# A nanobody against an AraC effector-binding domain

The surface this nanobody covers is built from loops, helices and strands, and it mixes aromatic and aliphatic side chains with an acidic loop and accessible backbone groups. It belongs to an AraC effector-binding domain-containing protein from Aphanomyces invadans.

Target sequence: MAKRLAYTITHAPQRLIAGLQTRATIGPCAAIHELWHQFCSNVGAKQSYGVCYDFMDGVYTYLAGLDVKVGEPLPDGWVSIAVPEQSFAVFEHNGDLSTISNTWSAIVDSDDGIKSIEGEAWDHSAPTLEVFPSNFKNGGGPVTIWIPLVPKAT

Starting nanobody: QVQLQESGGGLVQAGGSLRLSCAKSGRTSSIYLVGWFRQAPGKEREFVAAIRLSSGSTNYADSVKGRFTILRDKGMNTAYLQMNSLEPEDTAVYYCAATKTPYFYPGTKPFWGQGTQVTVSS

Predicted structure:
């Protein structure tokens, strides 16, 4: 049975996410894999994030991080980014994490993805998130991809 | 489907120039970006340059800024990479890529060409 792409629309408050980051591009990306290898000891059972931002044609910044509080001292080398209060289309990734690129492609290209959303479009000026839920390694739930939304231009 | 075919690779001495071409065919009307990537032996494929078809705006990897220029023809069926002041470190297979997404996101599956070899001798 073919897996259908499913999403919900969620309004989320502003949050501050901090961690380690790298510049990334398409294809197999050892930089992101190495980043998570370096960062994963900080995660434990917590919800963690892959934050995609600062998009330029051909590259973007990827931050592997955790929720932090304003003013919280950060370990050396950590950077923080504010994710604004915003509505998101939240897509579940079904299957092994190794296939997450198929979910990304479906979000963009399929009739069930971002194209199915009436009146709103992908806000490329705001961070896009991969959300790894609490206890992800222990079956805590699916990875989700959170697409920030803005009203469509007419 | 979109099909991409690169040409223009070859052997060149350091300091020389080459011009690569990427011809697009098929259902190309929804392509946002065309880019060039390269892969040296034992390394990951890396970004080189991109051009946004609607605006003509360009972006370059720092390692090629000032030496490489990405161009498009008026028909937007062919993109070019003009490579000047070539160095041995530019030796790689060069791939053309095209995408229907506004940016190259994680997990983006662009249309790829077959690649063309560029070899820069010292």
């Amino acid at each position: 049975m073919a897996k259908r792409l499913a999403y919900t629309i969620t309004h989320a408050p502003q949050r501050l996410i901090a961690g380690l980051q790298t510049r990334a591009t398409i294809g197999p990306c050892a930089a992101i894999h190495e980043l998570w290898h370096q960062f994963c000891s900080n995660v434990g059972a917590k919800q963690s994030y892959g934050v995609c931002y600062d998009f330029m044609d051909g590259v973007y910044t990827y931050l592997a991080g955790l929720d932090v509080k304003v003013g919280e001292p950060l370990p050396d080398g950590w950077v923080s980014i504010a994710v604004p209060e915003q509505s998101f289309a939240v897509f579940e990734h079904n299957g092994d994490l190794s296939t997450i690129s198929n979910t990304w492609s479906a979000i963009v290209d399929s009739d069930d993805g971002i194209k199915s959303i009436e009146g709103e479009a992908w806000d490329h000026s705001a961070p896009t998130l991969e959300v790894f839920p609490s206890n992800f390694k222990n079956g805590g739930g699916p990875v989700t991809i959170w697409i920030p939304l803005v009203p469509k231009a007419t | 489907q979109v099909q991409l075919q690169e040409s223009g690779g070859g052997l060149v001495q350091a300091g020389g120039s080459l011009r690569l071409s990427c011809a697009k065919s098929g259902r190309t009307s929804s392509i946002y970006l065309v880019g060039w990537f390269r892969q040296a032996p034992g390394k990951e494929r890396e970004f080189v340059a991109a051009i946004r078809l609607s605006s003509g705006s360009t972006n370059y990897a720092d390692s090629v800024k000032g030496r490489f220029t990405i161009l498009r023809d008026k028909g937007m069926n062919t993109a070019y990479l003009q490579m000047n002041s070539l160095e041995p470190e530019d030796t790689a297979v060069y791939y053309c890529a095209a995408t229907k997404t506004p940016y190259f996101y994680p997990g983006t599956k662009p249309f790829w060409g077959q690649g063309t070899q560029v070899t820069v001798s010292s």

Residues are numbered sequentially along each chain, not by an antibody scheme. The target's loop around Ile26 meets the binder's framework and CDR3, while its loop around Asp57 draws contacts from all three CDRs. The binder's CDR3 also reaches the target helix that carries Trp104, Ser105 and Val108.

All structures and mutation effects here come from computational prediction, and none is measured. Each mutant is made from, and compared with, the best design so far, called the reference.

## CDR3 and CDR2 around the acidic loop and the helix

Phe104→Tyr adds a hydroxyl to a CDR3 ring that rests against the target's Ile26 and Gly58. In this mutant, the predicted interaction with the target is strengthened. The tyrosine keeps those neighbours, also reaches the target's Phe55, Asp57 and Tyr60, and hydrogen bonds to the backbone of Gly58. That polar anchor plausibly explains the gain, although nearby CDR3 contacts also rearrange. The mutant becomes the reference.

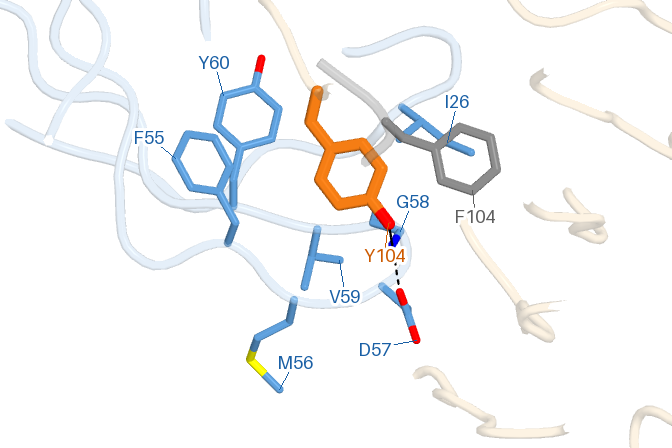
Phe104→Tyr, with the old side chain in gray, the new one in orange, and target residues including Ile26, Gly58 and Tyr60 in blue. Here and below, any dashes link polar atoms that lie close in one sampled model; only those that persist from model to model count as bonds in the text.

Thr101→Glu places a longer, negatively charged side chain where CDR3 touches the target's Val108. Scoring this mutation suggests much poorer binding. No reliable complex emerges, so the new contacts are unknown. A carboxylate may be costly beside the nonpolar valine, and the target's nearby Asp109 could repel it. Thr101 stays.

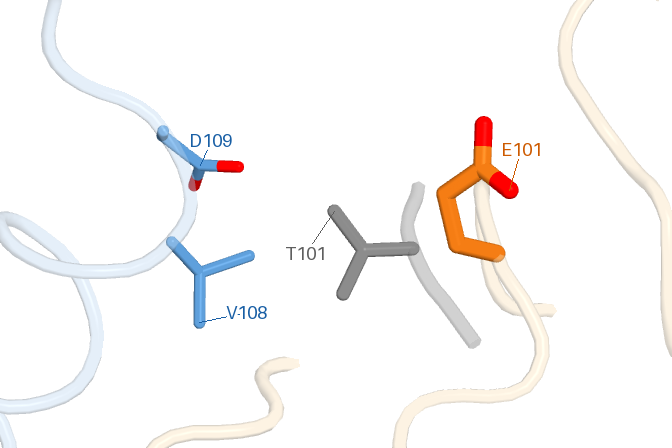
Thr101→Glu beside the target's Val108 and Asp109.

Asn59→Tyr replaces a CDR2 amide that hydrogen bonds to the backbone of the target's Asp57. Should it be adopted, the target is expected to be held far more weakly. The mutant cannot be placed on the target with confidence. A bulky ring probably cannot reproduce the amide's short reach to the backbone, and the reference keeps Asn59.

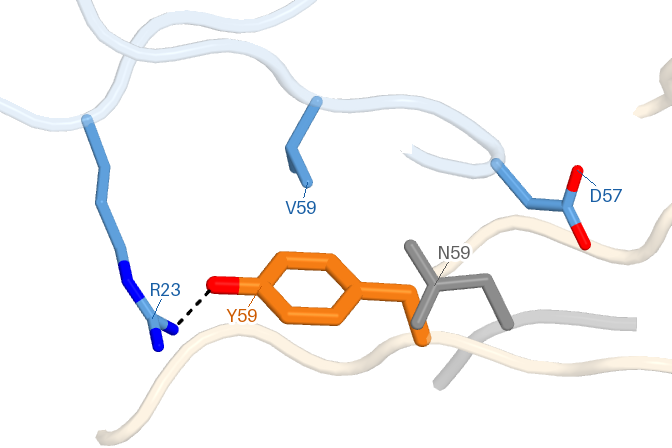
Asn59→Tyr with the target's Arg23, Asp57 and Val59.

Tyr104→Ile exchanges the binder's ring, which spans the target's Ile26 and acidic loop and bonds to Gly58, for a branched aliphatic group. The calculations indicate that this is about neutral toward complex formation. Isoleucine lies against the target's Ile26, Gly58, Val59 and Tyr60 with no hydrogen bond. Nonpolar packing apparently makes up for the lost bond, so an aromatic ring seems optional here. With no clear gain, Tyr104 remains.

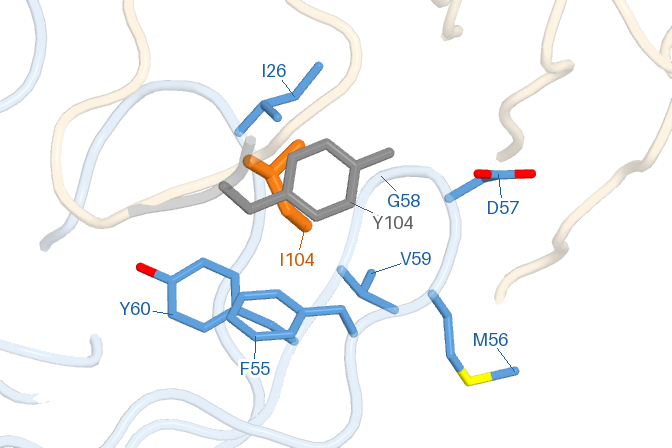
Tyr104→Ile among the target's Ile26, Gly58, Val59 and Tyr60.

## CDR3 between the target's Ile26 and Trp104

Thr108→Trp and Pro110→Ile come together in CDR3, where both original residues touch the target's Ile26 and the proline also meets Gly27. Introduced into the binder, the pair gives a predicted affinity that is severely compromised. The modelling finds no convincing arrangement of the two proteins. The indole may be too large, or the loop may need the proline's rigidity, but the effects cannot be separated. Neither mutation is kept.

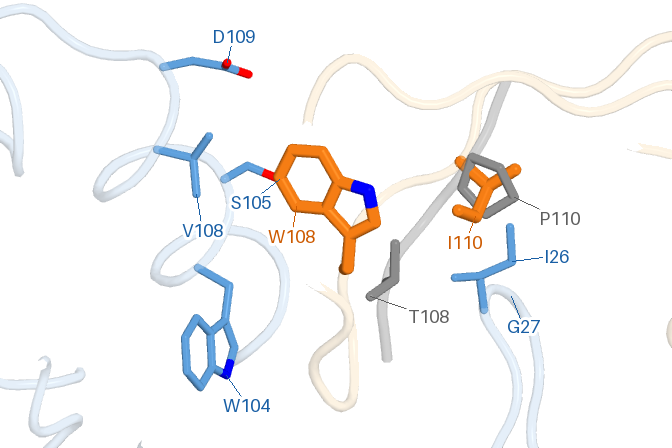
Thr108→Trp and Pro110→Ile with target residues including Ile26, Gly27 and Trp104.

Pro106→Gly removes a CDR3 ring nestled among the target's Ile32, Cys52, Tyr62 and Trp104. Modelled binding deteriorates sharply after this mutation, and the binder's position becomes uncertain. Glycine would leave this largely hydrophobic pocket unfilled and make the loop more flexible, either of which could account for the loss. The proline is retained.

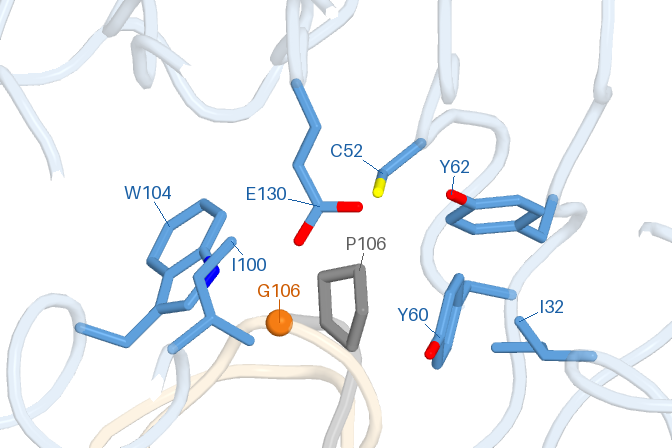
Pro106→Gly amid the target's Ile32, Cys52, Tyr62 and Trp104.

Tyr105→Lys alters the adjacent binder residue, which lies against the target's Trp104 and Val108 and hydrogen bonds to Ser105. In this mutant, the computed interaction is greatly weakened. There is no dependable structure to inspect, but a flexible, charged chain is probably a poor substitute for a broad ring on this mostly nonpolar helix face. The reference is unchanged.

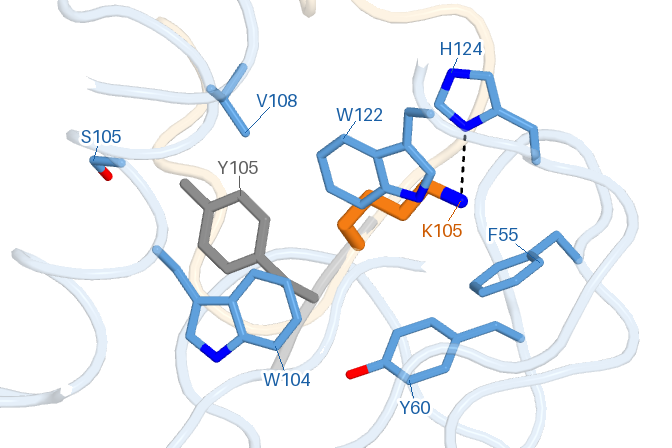
Tyr105→Lys near the target's Trp104, Ser105 and Val108.

Thr108→Gln puts a longer polar side chain at a CDR3 position that contacts the target's Ile26. Scoring suggests much better binding in the modelled complex. Gln108 still touches Ile26, and its backbone now hydrogen bonds to the backbone of the target's Gly27. Because the new bond joins main chains, the side chain's role is probably indirect: losing threonine's branch close to the backbone may let CDR3 settle against the target loop. This mutant is the new reference, carrying Tyr104 and Gln108.

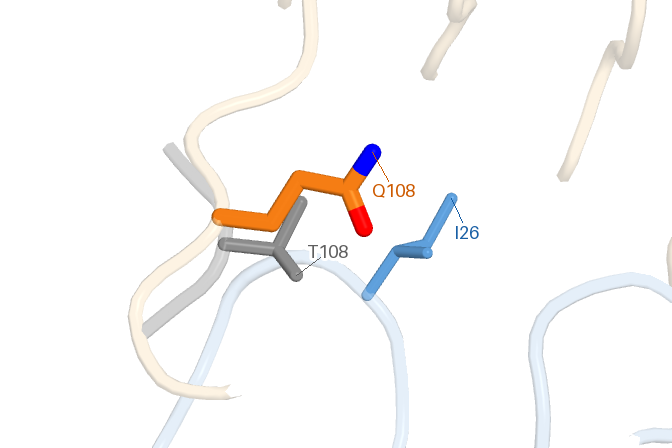
Thr108→Gln next to the target's Ile26.

Pro106→Val offers a similarly sized hydrocarbon to the pocket where the binder's proline meets the target's Ile32, Cys52, Tyr62 and Trp104. With valine adopted, the target is predicted to be held far more weakly. No trustworthy binding geometry results. Since both glycine and valine fare badly, the position seems to need proline's particular shape or backbone constraint, and hydrophobicity alone is not enough. Pro106 stays.

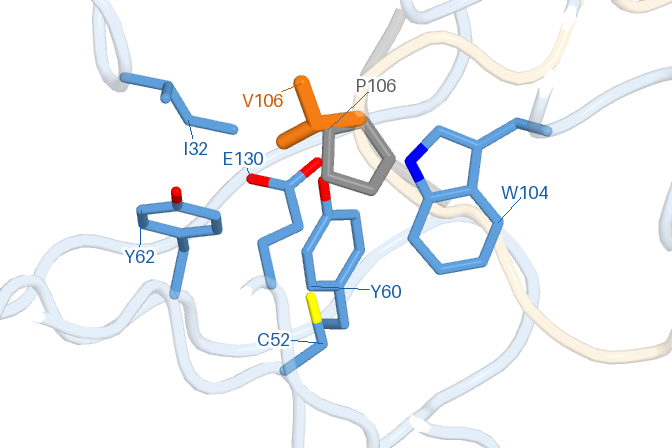
Pro106→Val with the target's Ile32, Cys52, Tyr62 and Trp104.

## The target's Asp57 loop

Ala50→Ile enlarges a CDR2 residue that only grazes the target's Asp57. It comes with Tyr104→His, at the CDR3 ring that contacts the target's Ile26, Phe55, Asp57, Gly58 and Tyr60. The calculations indicate that the pair favors complex formation. Ile50 now presses against Asp57. His104 gives up that residue but keeps the ring's other neighbours, and it hydrogen bonds to the target backbone at Met56 as well as Gly58. Elsewhere, the binder's Glu44 gains contact with the target's Ala30, and the binder's Ser57 loses a hydrogen bond to the target's Asp57. Either closer packing or histidine's bonding could be responsible, and this mutant alone cannot distinguish them. Both mutations enter the reference.

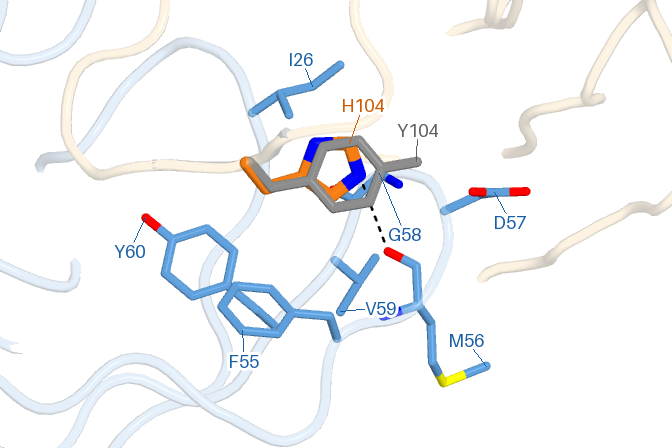
Tyr104→His among the target's Ile26, Phe55, Met56, Gly58 and Tyr60.

Ile50→Ala trims back the binder side chain that leans on the target's Asp57, leaving His104 in place. This reversion gives a predicted affinity that is essentially conserved. Alanine again makes only glancing contact with Asp57, while the binder's Phe47 picks up the target's Gly58. The extra bulk therefore seems dispensable, which points to His104 as the main source of the preceding gain, perhaps because its ring nitrogens suit the loop's backbone. The reference keeps Ile50.

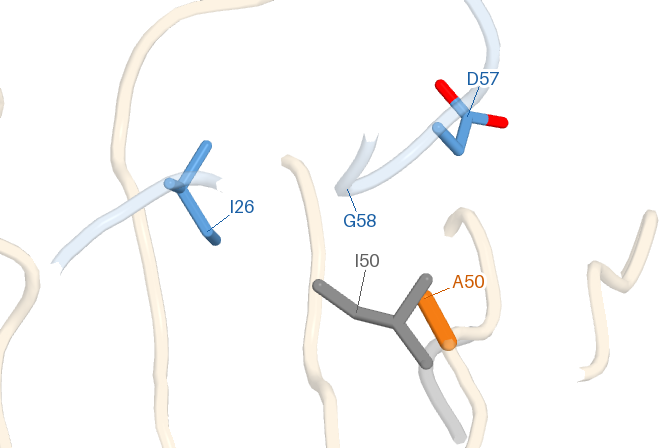
Ile50→Ala with the target's Ile26, Asp57 and Gly58.

## The start of CDR3

Thr99→Leu introduces a larger nonpolar group where the binder just brushes the target's Ile26. Computed binding remains comparable after this mutation. Leucine makes fuller contact with Ile26, but the binder's Gln108 no longer packs against that residue and its Trp112 leaves the target's Pro28. The mutation appears to redistribute packing without net benefit, and it is not carried forward.

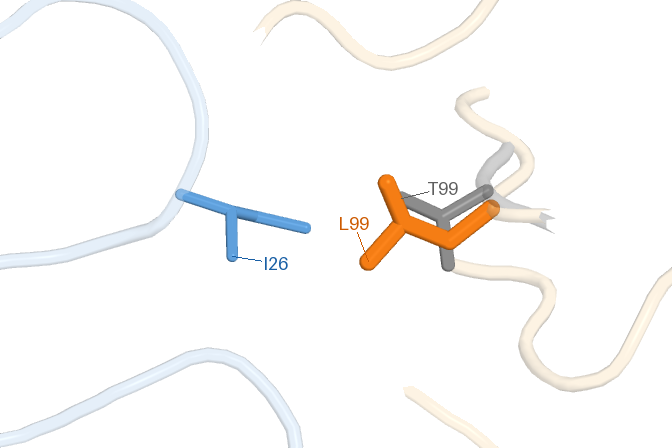
Thr99→Leu beside the target's Ile26.

Thr99→Ser and Thr101→Val change two binder threonines, the first at the fringe of the target's Ile26 and the second against its Val108. In this double mutant, the predicted interaction is weakened. Neither new residue holds a consistent contact with the target. The binder's Tyr103, His104 and Tyr105 also lose touch with the target's Ile114, Phe55 and Ser105, respectively, although its Pro110 gains Ile26. One or both threonines may help to position CDR3, but the loss cannot be assigned to either. Both are retained.

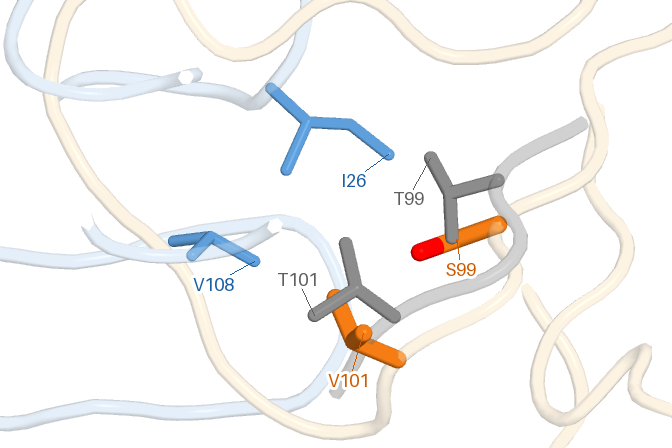
Thr99→Ser and Thr101→Val with the target's Ile26 and Val108.

## Facing the target's Asp57 and helix

Ile50→Asp puts a carboxylate at the CDR2 position that abuts the target's Asp57. Scoring predicts much poorer binding, and the mutant has no well-defined placement on the target. Since alanine and isoleucine are both tolerated here, size is an unlikely cause. Repulsion between neighbouring aspartates is the more natural inference, and Ile50 stays.

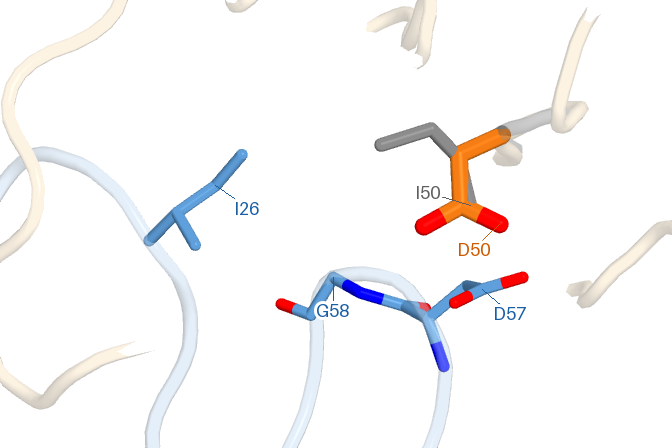
Ile50→Asp, overlaid on the reference's pose, with the target's Ile26, Asp57 and Gly58.

Tyr105→Glu replaces the binder ring that lies along the target's Trp104, Ser105 and Val108. Should it be adopted, the hold on the target is expected to be far weaker. The binder takes up a different pose, in which the glutamate only skims the target's His124. Lysine also fares badly here, so losing the ring or bringing any charge to this helix face probably matters more than the sign of the charge. Tyr105 is kept.

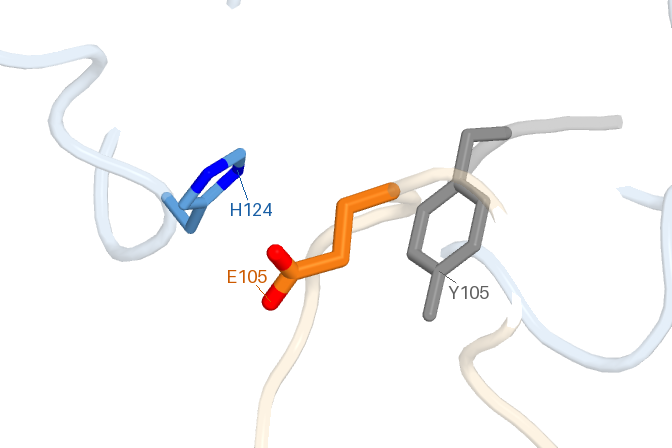
Tyr105→Glu near the target's His124, with the reference binder overlaid on the mutant's pose.

## The interface as a whole

The best design carries Ala50→Ile, Phe104→His and Thr108→Gln relative to the start. It is predicted to bind far better than the starting nanobody, and its interface is modelled with confidence.

Final nanobody: QVQLQESGGGLVQAGGSLRLSCAKSGRTSSIYLVGWFRQAPGKEREFVAIIRLSSGSTNYADSVKGRFTILRDKGMNTAYLQMNSLEPEDTAVYYCAATKTPYHYPGQKPFWGQGTQVTVSS

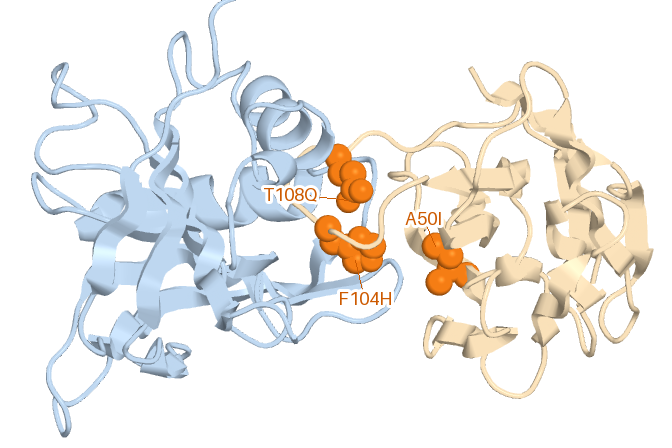
The final complex, with the target in pale blue, the binder in pale orange, and the binder's Ile50, His104 and Gln108 side chains as orange spheres.

The predictions favor a binder whose CDR3 combines shaped nonpolar packing with hydrogen bonds to the target's backbone. Binder Tyr105 supplies a ring for the helix face, and Pro106 fits the pocket beside the target's Trp104. Binder position 104 accepts several side chains but appears to do best with histidine, which bonds to the target's Met56 and Gly58. Glutamine at binder position 108 brings the largest predicted gain, along with a backbone link to the target's Gly27.

Around the target's Asp57, the predictions favor asparagine at binder position 59 and an uncharged residue such as alanine or isoleucine at position 50. The binder's Arg52 forms a salt bridge to that aspartate, though no mutant tests its importance. The changes to avoid in the binder are an acid at position 50 or 101, either charge at 105, a bulky ring at 59, and replacement of Pro106. Trp108 with Ile110, and Ser99 with Val101, are also disfavored, though the evidence covers them only as pairs.